# Designing a minibinder for a TetR regulator

The target is a TetR transcriptional regulator from Burkholderiales.

Target sequence: MARPRTFDEDVVIARAAEVFGRIGYNACSVDDLVEATALHRGSLYKAFGSKRGLFERVLDQALVGEWYRDPAVLDLLITALRELAPTDLPIAARCRDALQAYGEHAAELLGARLLDHLPTHDSNKE

Starting binder: LLALYLRRLRRFRRRHRIRRPDDYDPFIAEIIASGASEEDIDELMQILEDDPEYPRNGRPPRRRQ

The predicted pose of the binder on its target:
């Protein structure tokens, strides 16, 4: 029996997450995702449907456990809030659920992460 | 099945204004719903991206092997 072609979706989703977090959702092309995941365009579309579908999977995989401790996950959540949530109700609901589960200081969590992107004058040393 | 998808692509291009690569997403969703294989989608997208009229949205083309 011929062996079907397979890939580890969790690995693909993690590689996509890195790209989305680094350059944002709208700026990220499908070509960027092909390069990052080492999958052909057909495989990405068949598995995930679209760039939006892949991002939804990225968000679902990222928002588990103690997600709030991972700066990369905070960057993904910020990306989702800014670029998708205003017009995408399912993404907005996902973001809302995660932030409500975190609780009272969610705004401070995200604000602190945003400020950490500012260039430093050696304050990152300790 | 590729010939069928190419005819559908031609029809889609005539009926829609294509300005960005993402504008093809509804077409791709349709052919996935019709049962297109990964190989069909790969070949279709390669043909599409090799077309000089494929929108680059101001970005340079990716390198091809």
């Amino acid at each position: 029996m011929a062996r079907p072609r397979t890939f580890d979706e969790d690995v693909v989703i993690a590689r996509a997450a890195e790209v989305f977090g680094r350059i944002g959702y709208n700026a990220c092309s499908v070509d960027d995702l092909v390069e990052a995941t080492a999958l052909h365009r057909g495989s990405l579309y068949k598995a995930f449907g679209s760039k939006r579908g892949l991002f939804e999977r990225v968000l679902d995989q990222a928002l588990v456990g103690e997600w709030y401790r991972d700066p990369a996950v905070l960057d993904l959540l910020i990306t989702a809030l800014r670029e998708l949530a205003p017009t995408d109700l399912p993404i907005a609901a996902r973001c809302r659920d995660a932030l409500q589960a975190y609780g009272e200081h969610a705004a401070e969590l995200l604000g602190a992460r945003l400020l950490d992107h500012l260039p430093t004058h050696d304050s990152n040393k300790e | 099945l590729l010939a069928l998808y190419l005819r559908r692509l031609r029809r889609f291009r005539r009926r829609h204004r294509i300005r960005r690569p993402d504008d093809y997403d509804p077409f791709i969703a349709e052919i996935i719903a019709s049962g297109a294989s990964e190989e069909d989608i790969d070949e279709l997208m390669q043909i599409l991206e090799d077309d000089p009229e494929y929108p680059r949205n101001g970005r340079p083309p990716r390198r091809r092997q």

All structures and binding changes here are computed predictions, not laboratory measurements.

## The helices facing target Gly42 to Lys46

Q: Binder Ile28 rests against target Tyr45. Quick check on Ile28→Leu: predicted gain, loss, or wash?

A: Loss. The mutant has no reliable pose. Leucine is similarly sized and hydrophobic, so branching probably matters beside this ring.

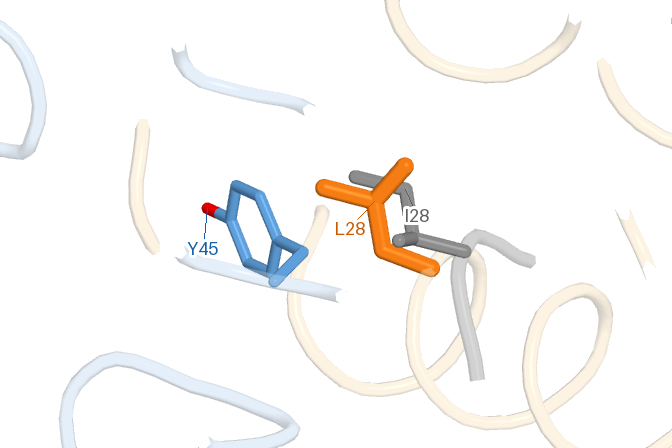
Ile28→Leu beside target Tyr45, with the old side chain gray, the new one orange and target residues blue. Dashes in these pictures mark polar contacts in a single prediction; the text follows the consensus of the predictions, so the two can differ.

Q: Binder Asp42 hydrogen-bonds to target Gly42's backbone. Is Asp42→Pro a weaker or stronger partner?

A: Much weaker, by prediction, with its placement uncertain. Proline cannot make that side-chain bond and may distort helix 3.

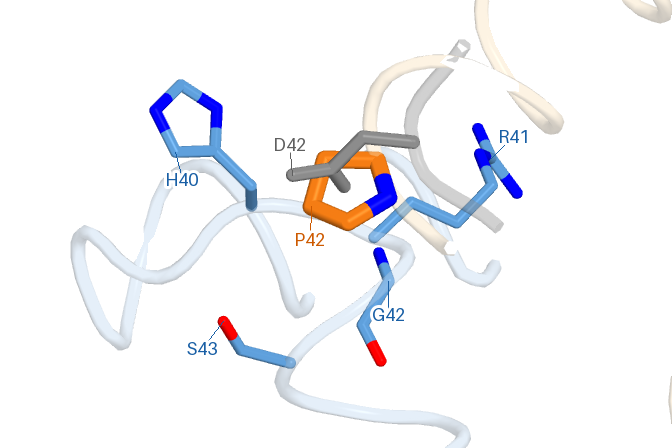
Asp42→Pro, overlaid on the earlier pose, near target Arg41 and Gly42.

Q: Binder Glu38 touches target Gly42, Ser43 and Lys46, hydrogen-bonding to Ser43 and pairing with Arg5. Binder Arg59 pairs with target Asp32. Does Glu38→Asp + Arg59→Ser affect binding?

A: It seems to: predicted binding weakens, and no clear pose emerges. Shorter side chains may fall short of their partners.

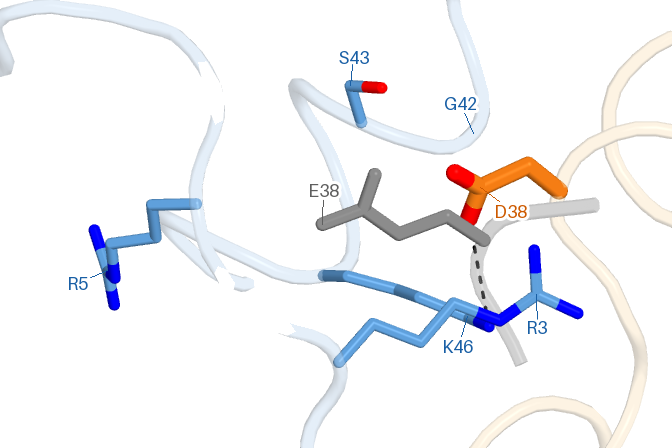
Glu38→Asp near target Arg5, Ser43 and Lys46.

Q: If Glu38→Leu + Arg59→Ser, at those same contacts, were the only difference from the starting design, would binding hold steady?

A: No, it is predicted to decrease, again without a dependable pose. Lost polar contacts are plausible, but neither replacement is tested alone.

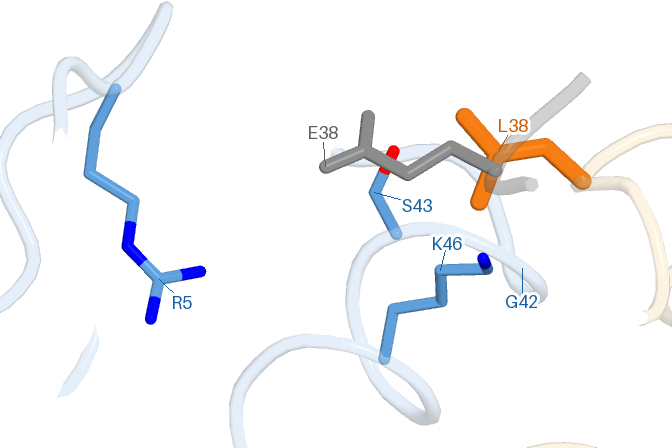
Glu38→Leu near target Arg5, Ser43 and Lys46.

Q: Binder Ile32 leans on target Tyr45. Is Ile32→Leu a predicted gain, loss, or wash?

A: Gain, making this the incumbent, the design that later mutants build on. Leu32 touches target Lys46 as well as Tyr45, suggesting a better fit, although binder Arg59 loses its salt bridge to target Asp32.

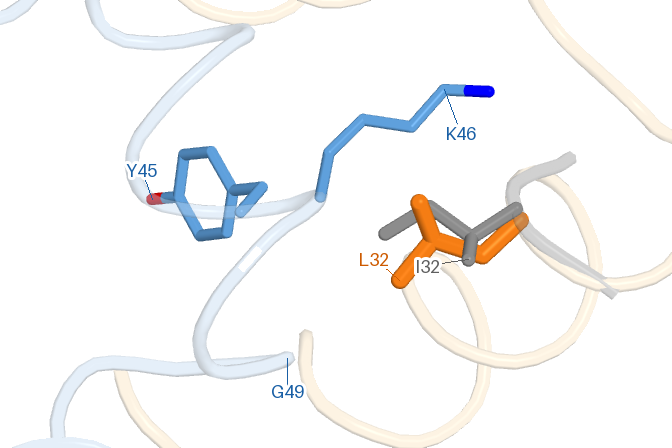
Ile32→Leu beside target Tyr45, Lys46 and Gly49.

## The rim of the interface

Q: Binder Pro21 has no steady target contact, and Asp25 grazes target Ser50 and Arg52. Is Pro21→Ala + Asp25→Asn a weaker or stronger partner?

A: Much weaker, as modelled, with no trustworthy pose. The sparse contacts do not explain this; proline may help shape helix 2.

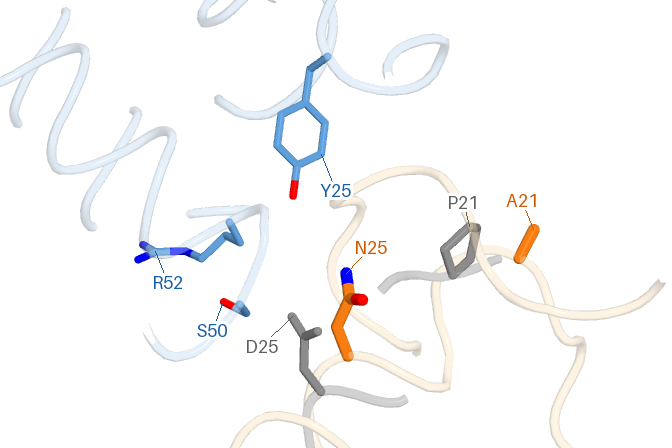
Pro21→Ala + Asp25→Asn, overlaid on the earlier pose, near target Tyr25, Ser50 and Arg52.

Q: Binder Asp25 skims target Ser50 and Arg52, while binder Ala36's backbone hydrogen-bonds to target Lys46. Does Asp25→Leu + Ala36→Gln affect binding?

A: Apparently: computed binding weakens greatly, and the pose is unresolved. Leucine may suit the polar rim poorly, or glutamine may disturb the loop.

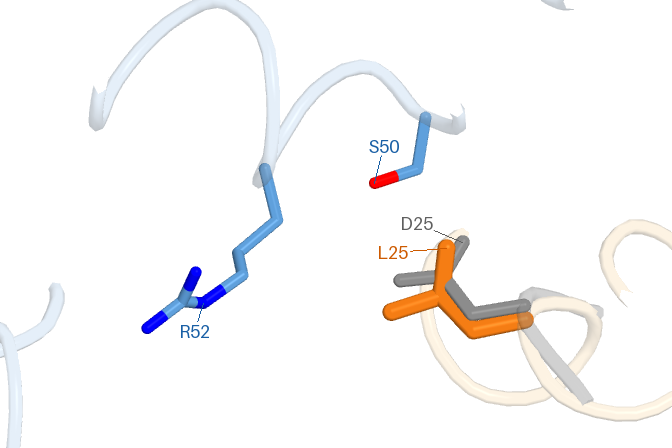
Asp25→Leu, overlaid on the earlier pose, near target Ser50 and Arg52.

Q: Binder Asp40 makes no lasting target contact. With Asp40→Glu alone, would binding stay the same?

A: No, predicted binding drops sharply, leaving no reliable placement. The contacts do not explain why so conservative a replacement matters.

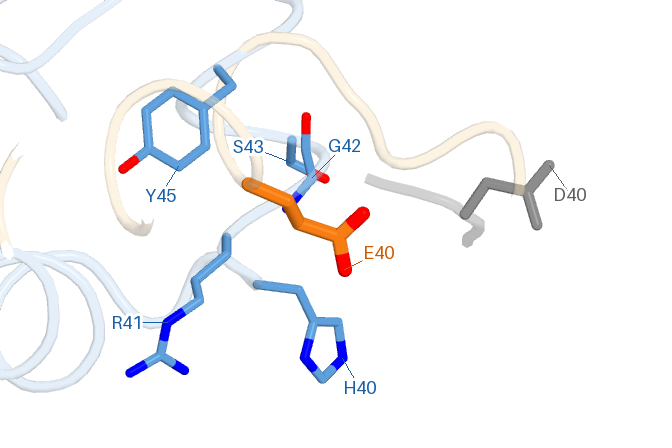
Asp40→Glu, overlaid on the earlier pose, with target Arg41, Gly42 and Tyr45.

## Around target Arg41 and Lys46

Q: Binder Glu38 lies against target Gly42, Ser43 and Lys46, and binder Asp42 now hydrogen-bonds to target Arg41's backbone. Glu38→Asn + Asp42→Lys: predicted gain, loss, or wash?

A: A large loss, with no clear pose. Removing two acids and adding a positive charge probably suits this basic patch badly.

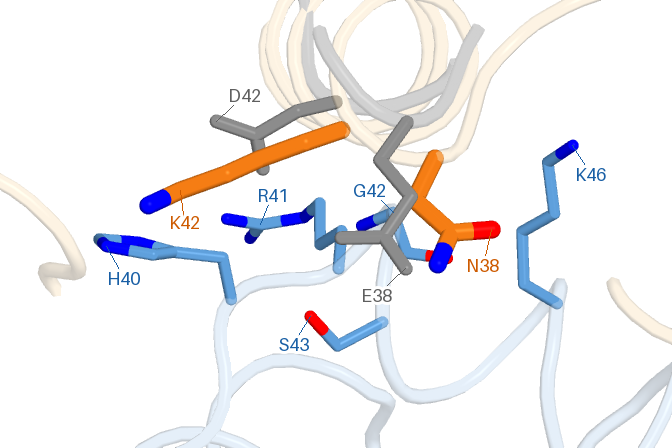
Glu38→Asn + Asp42→Lys, overlaid on the earlier pose, near target Arg41, Ser43 and Lys46.

Q: Binder Leu32 touches target Tyr45 and Lys46. Binder Glu49 forms a salt bridge with target Arg41, though it sits near the target's like-charged Asp31. Is Leu32→Gln + Glu49→Tyr a weaker or stronger partner?

A: Far weaker, the prediction suggests, and its placement is doubtful. Hydrophobic packing and charge pairing may both suffer.

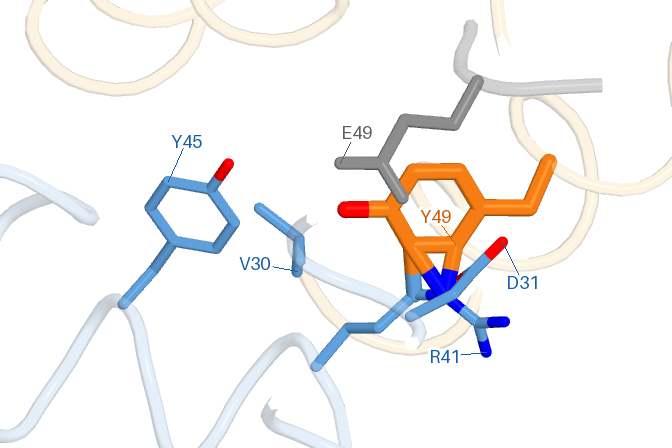
Glu49→Tyr near target Asp31, Arg41 and Tyr45.

Q: Binder Asp42 and Glu49 engage target Arg41's backbone and side chain, respectively. Does Asp42→Ala + Glu49→Ala affect binding?

A: It seems to: modelled binding falls steeply, without a settled pose. Alanine can replace neither polar interaction, which probably outweighs any relief of repulsion from target Asp31.

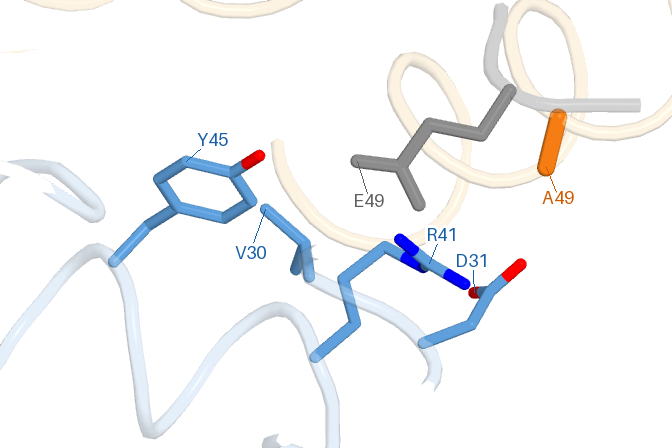
Glu49→Ala near target Val30, Asp31 and Arg41.

Q: Binder Asp25 brushes target Ser50 and Arg52, and binder Gln46 hydrogen-bonds to target Arg41. With Asp25→Asn + Gln46→Phe, would binding match the incumbent's?

A: No, predicted binding increases, and both replacements carry forward. Asn25 keeps the same faint contacts, and Phe46 only grazes target Arg41. Binder Asp42 now sits against target Gly42, while binder Glu49 no longer crowds target Asp31, so a subtle reseating may explain the gain. Asp25→Asn also appeared in a losing pair, and neither replacement can take sole credit.

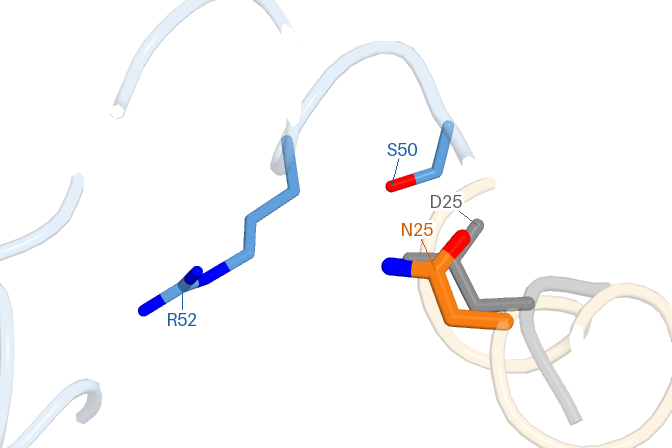
Asp25→Asn beside target Ser50 and Arg52.

## The loops and their neighboring helices

Q: Binder Arg17 has no steady target contact, and Ala36 bonds through its backbone to target Lys46. Arg17→Pro + Ala36→Ile: predicted gain, loss, or wash?

A: Gain, and both join the incumbent. Pro17 makes no steady contact either, and Ile36 keeps the backbone bond, so contacts do not explain it. Either replacement might stiffen its loop.

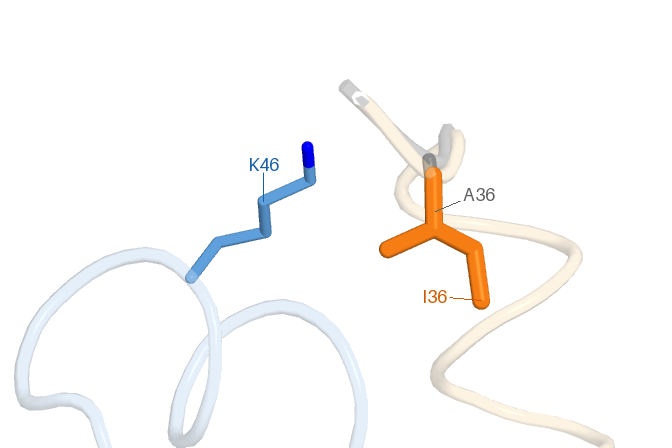
Ala36→Ile beside target Lys46.

Q: Binder Leu32 now meets target Lys46 and Gly49, while binder Glu38 still touches target Gly42, Ser43 and Lys46. Is Leu32→Gln + Glu38→His a weaker or stronger partner?

A: Much weaker, as computed, with no convincing pose. Target Lys46 may miss both a nonpolar neighbor for its carbon chain and a nearby negative charge.

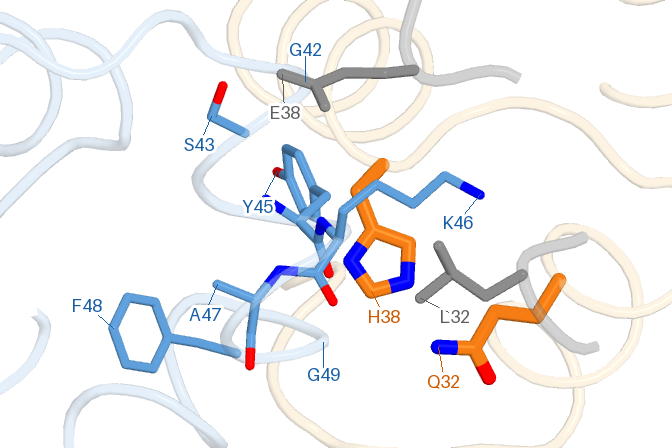
Leu32→Gln + Glu38→His, overlaid on the earlier pose, near target Ser43, Lys46 and Gly49.

Q: Binder Met45 nestles against target Arg41 and Tyr45. Does Met45→Tyr affect binding?

A: Apparently: predicted binding weakens severely, and the pose becomes uncertain. A rigid ring may not fit where flexible methionine does.

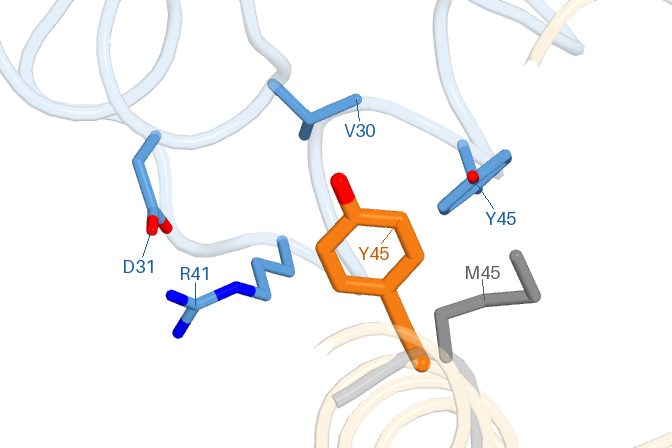
Met45→Tyr near target Val30, Arg41 and Tyr45.

Q: Binder Asn25 grazes target Ser50 and Arg52, and binder Asp42 hydrogen-bonds to the backbones of target Arg41 and Gly42. Would Asn25→Tyr + Asp42→Asn leave binding unchanged?

A: No, predicted binding decreases greatly. Yet Asn42 keeps those bonds, and the new tyrosine rests on target Ser50 and Arg52, hydrogen-bonding to target Tyr25 and to Arg52's backbone. These contacts do not explain the loss, though the missing charge at binder position 42 might.

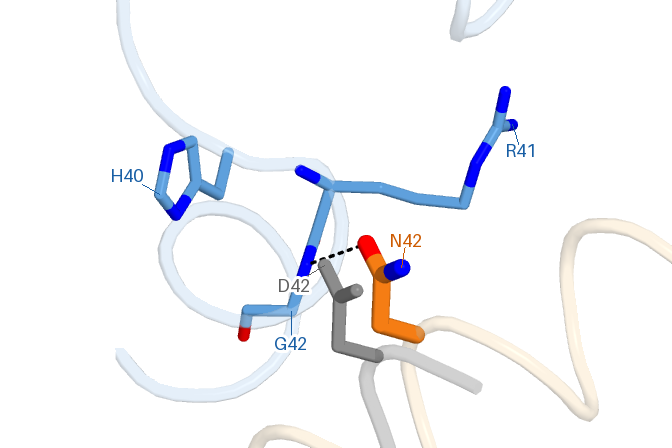
Asp42→Asn beside target His40, Arg41 and Gly42.

Q: Binder Ile28 and Met45 both touch target Tyr45, and Met45 also reaches target Arg41. Ile28→Asn + Met45→Ile: predicted gain, loss, or wash?

A: A large loss, with no dependable placement. Polar asparagine and shorter, branched isoleucine may cover the target's ring poorly.

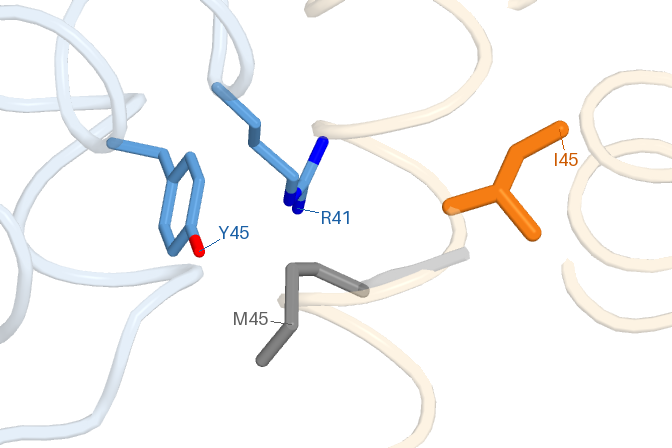
Met45→Ile beside target Arg41 and Tyr45.

Q: Binder Ile36 hydrogen-bonds through its backbone to target Lys46. Is Ile36→Gly a weaker or stronger partner?

A: Far weaker, by prediction, and no pose is secure. Glycine has the same backbone groups, so added loop flexibility is a plausible cause.

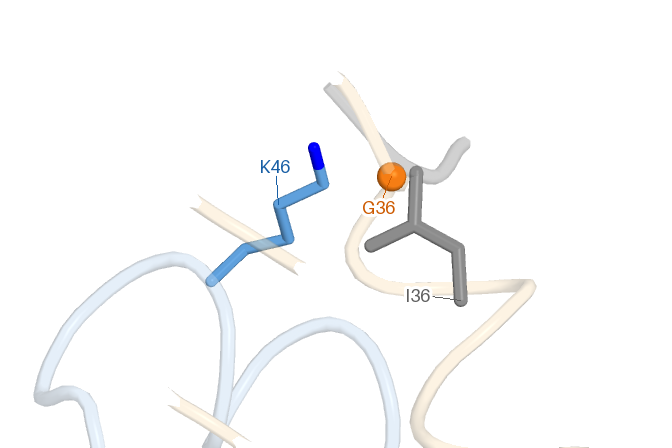
Ile36→Gly, overlaid on the earlier pose, near target Lys46.

## The whole interface

The best design carries Arg17→Pro + Asp25→Asn + Ile32→Leu + Ala36→Ile + Gln46→Phe. It has a confidently modelled interface and is predicted to bind far better than the starting design.

Final binder: LLALYLRRLRRFRRRHPIRRPDDYNPFIAEILASGISEEDIDELMFILEDDPEYPRNGRPPRRRQ

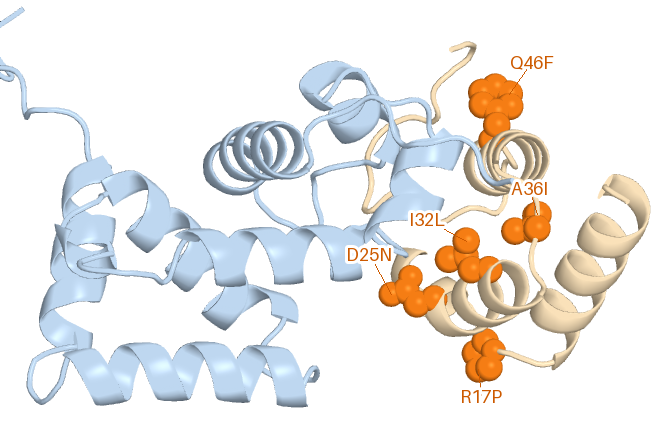
The final complex, with the target pale blue, the binder pale orange and side chains that differ from the start as orange spheres.

The predictions favor closely fitted hydrophobic side chains along the target helix from Arg41 to Lys46, supplied by binder Ile28, Leu32, Ile41 and Met45, with Phe46 alongside. Shape counts: isoleucine is preferred over leucine at 28, and the reverse holds at 32.

They also favor keeping three binder acids: Glu38 at target Ser43 and Lys46, Asp42 at the backbone of target Arg41 and Gly42, and Glu49 at target Arg41 and Tyr45. This evidence comes mostly from paired replacements. At the edges, binder Asp22, Asn57, Arg59 and Arg62 meet target Tyr25, Asn26, Asp32 and Asp31, respectively, though none is tested alone.

In the binder, the predictions argue against glycine at 36, glutamate at 40, proline at 42 and tyrosine at 45. Less directly, they discourage polar side chains at 28 and 32, and removing the acids that face target Arg41 and Lys46.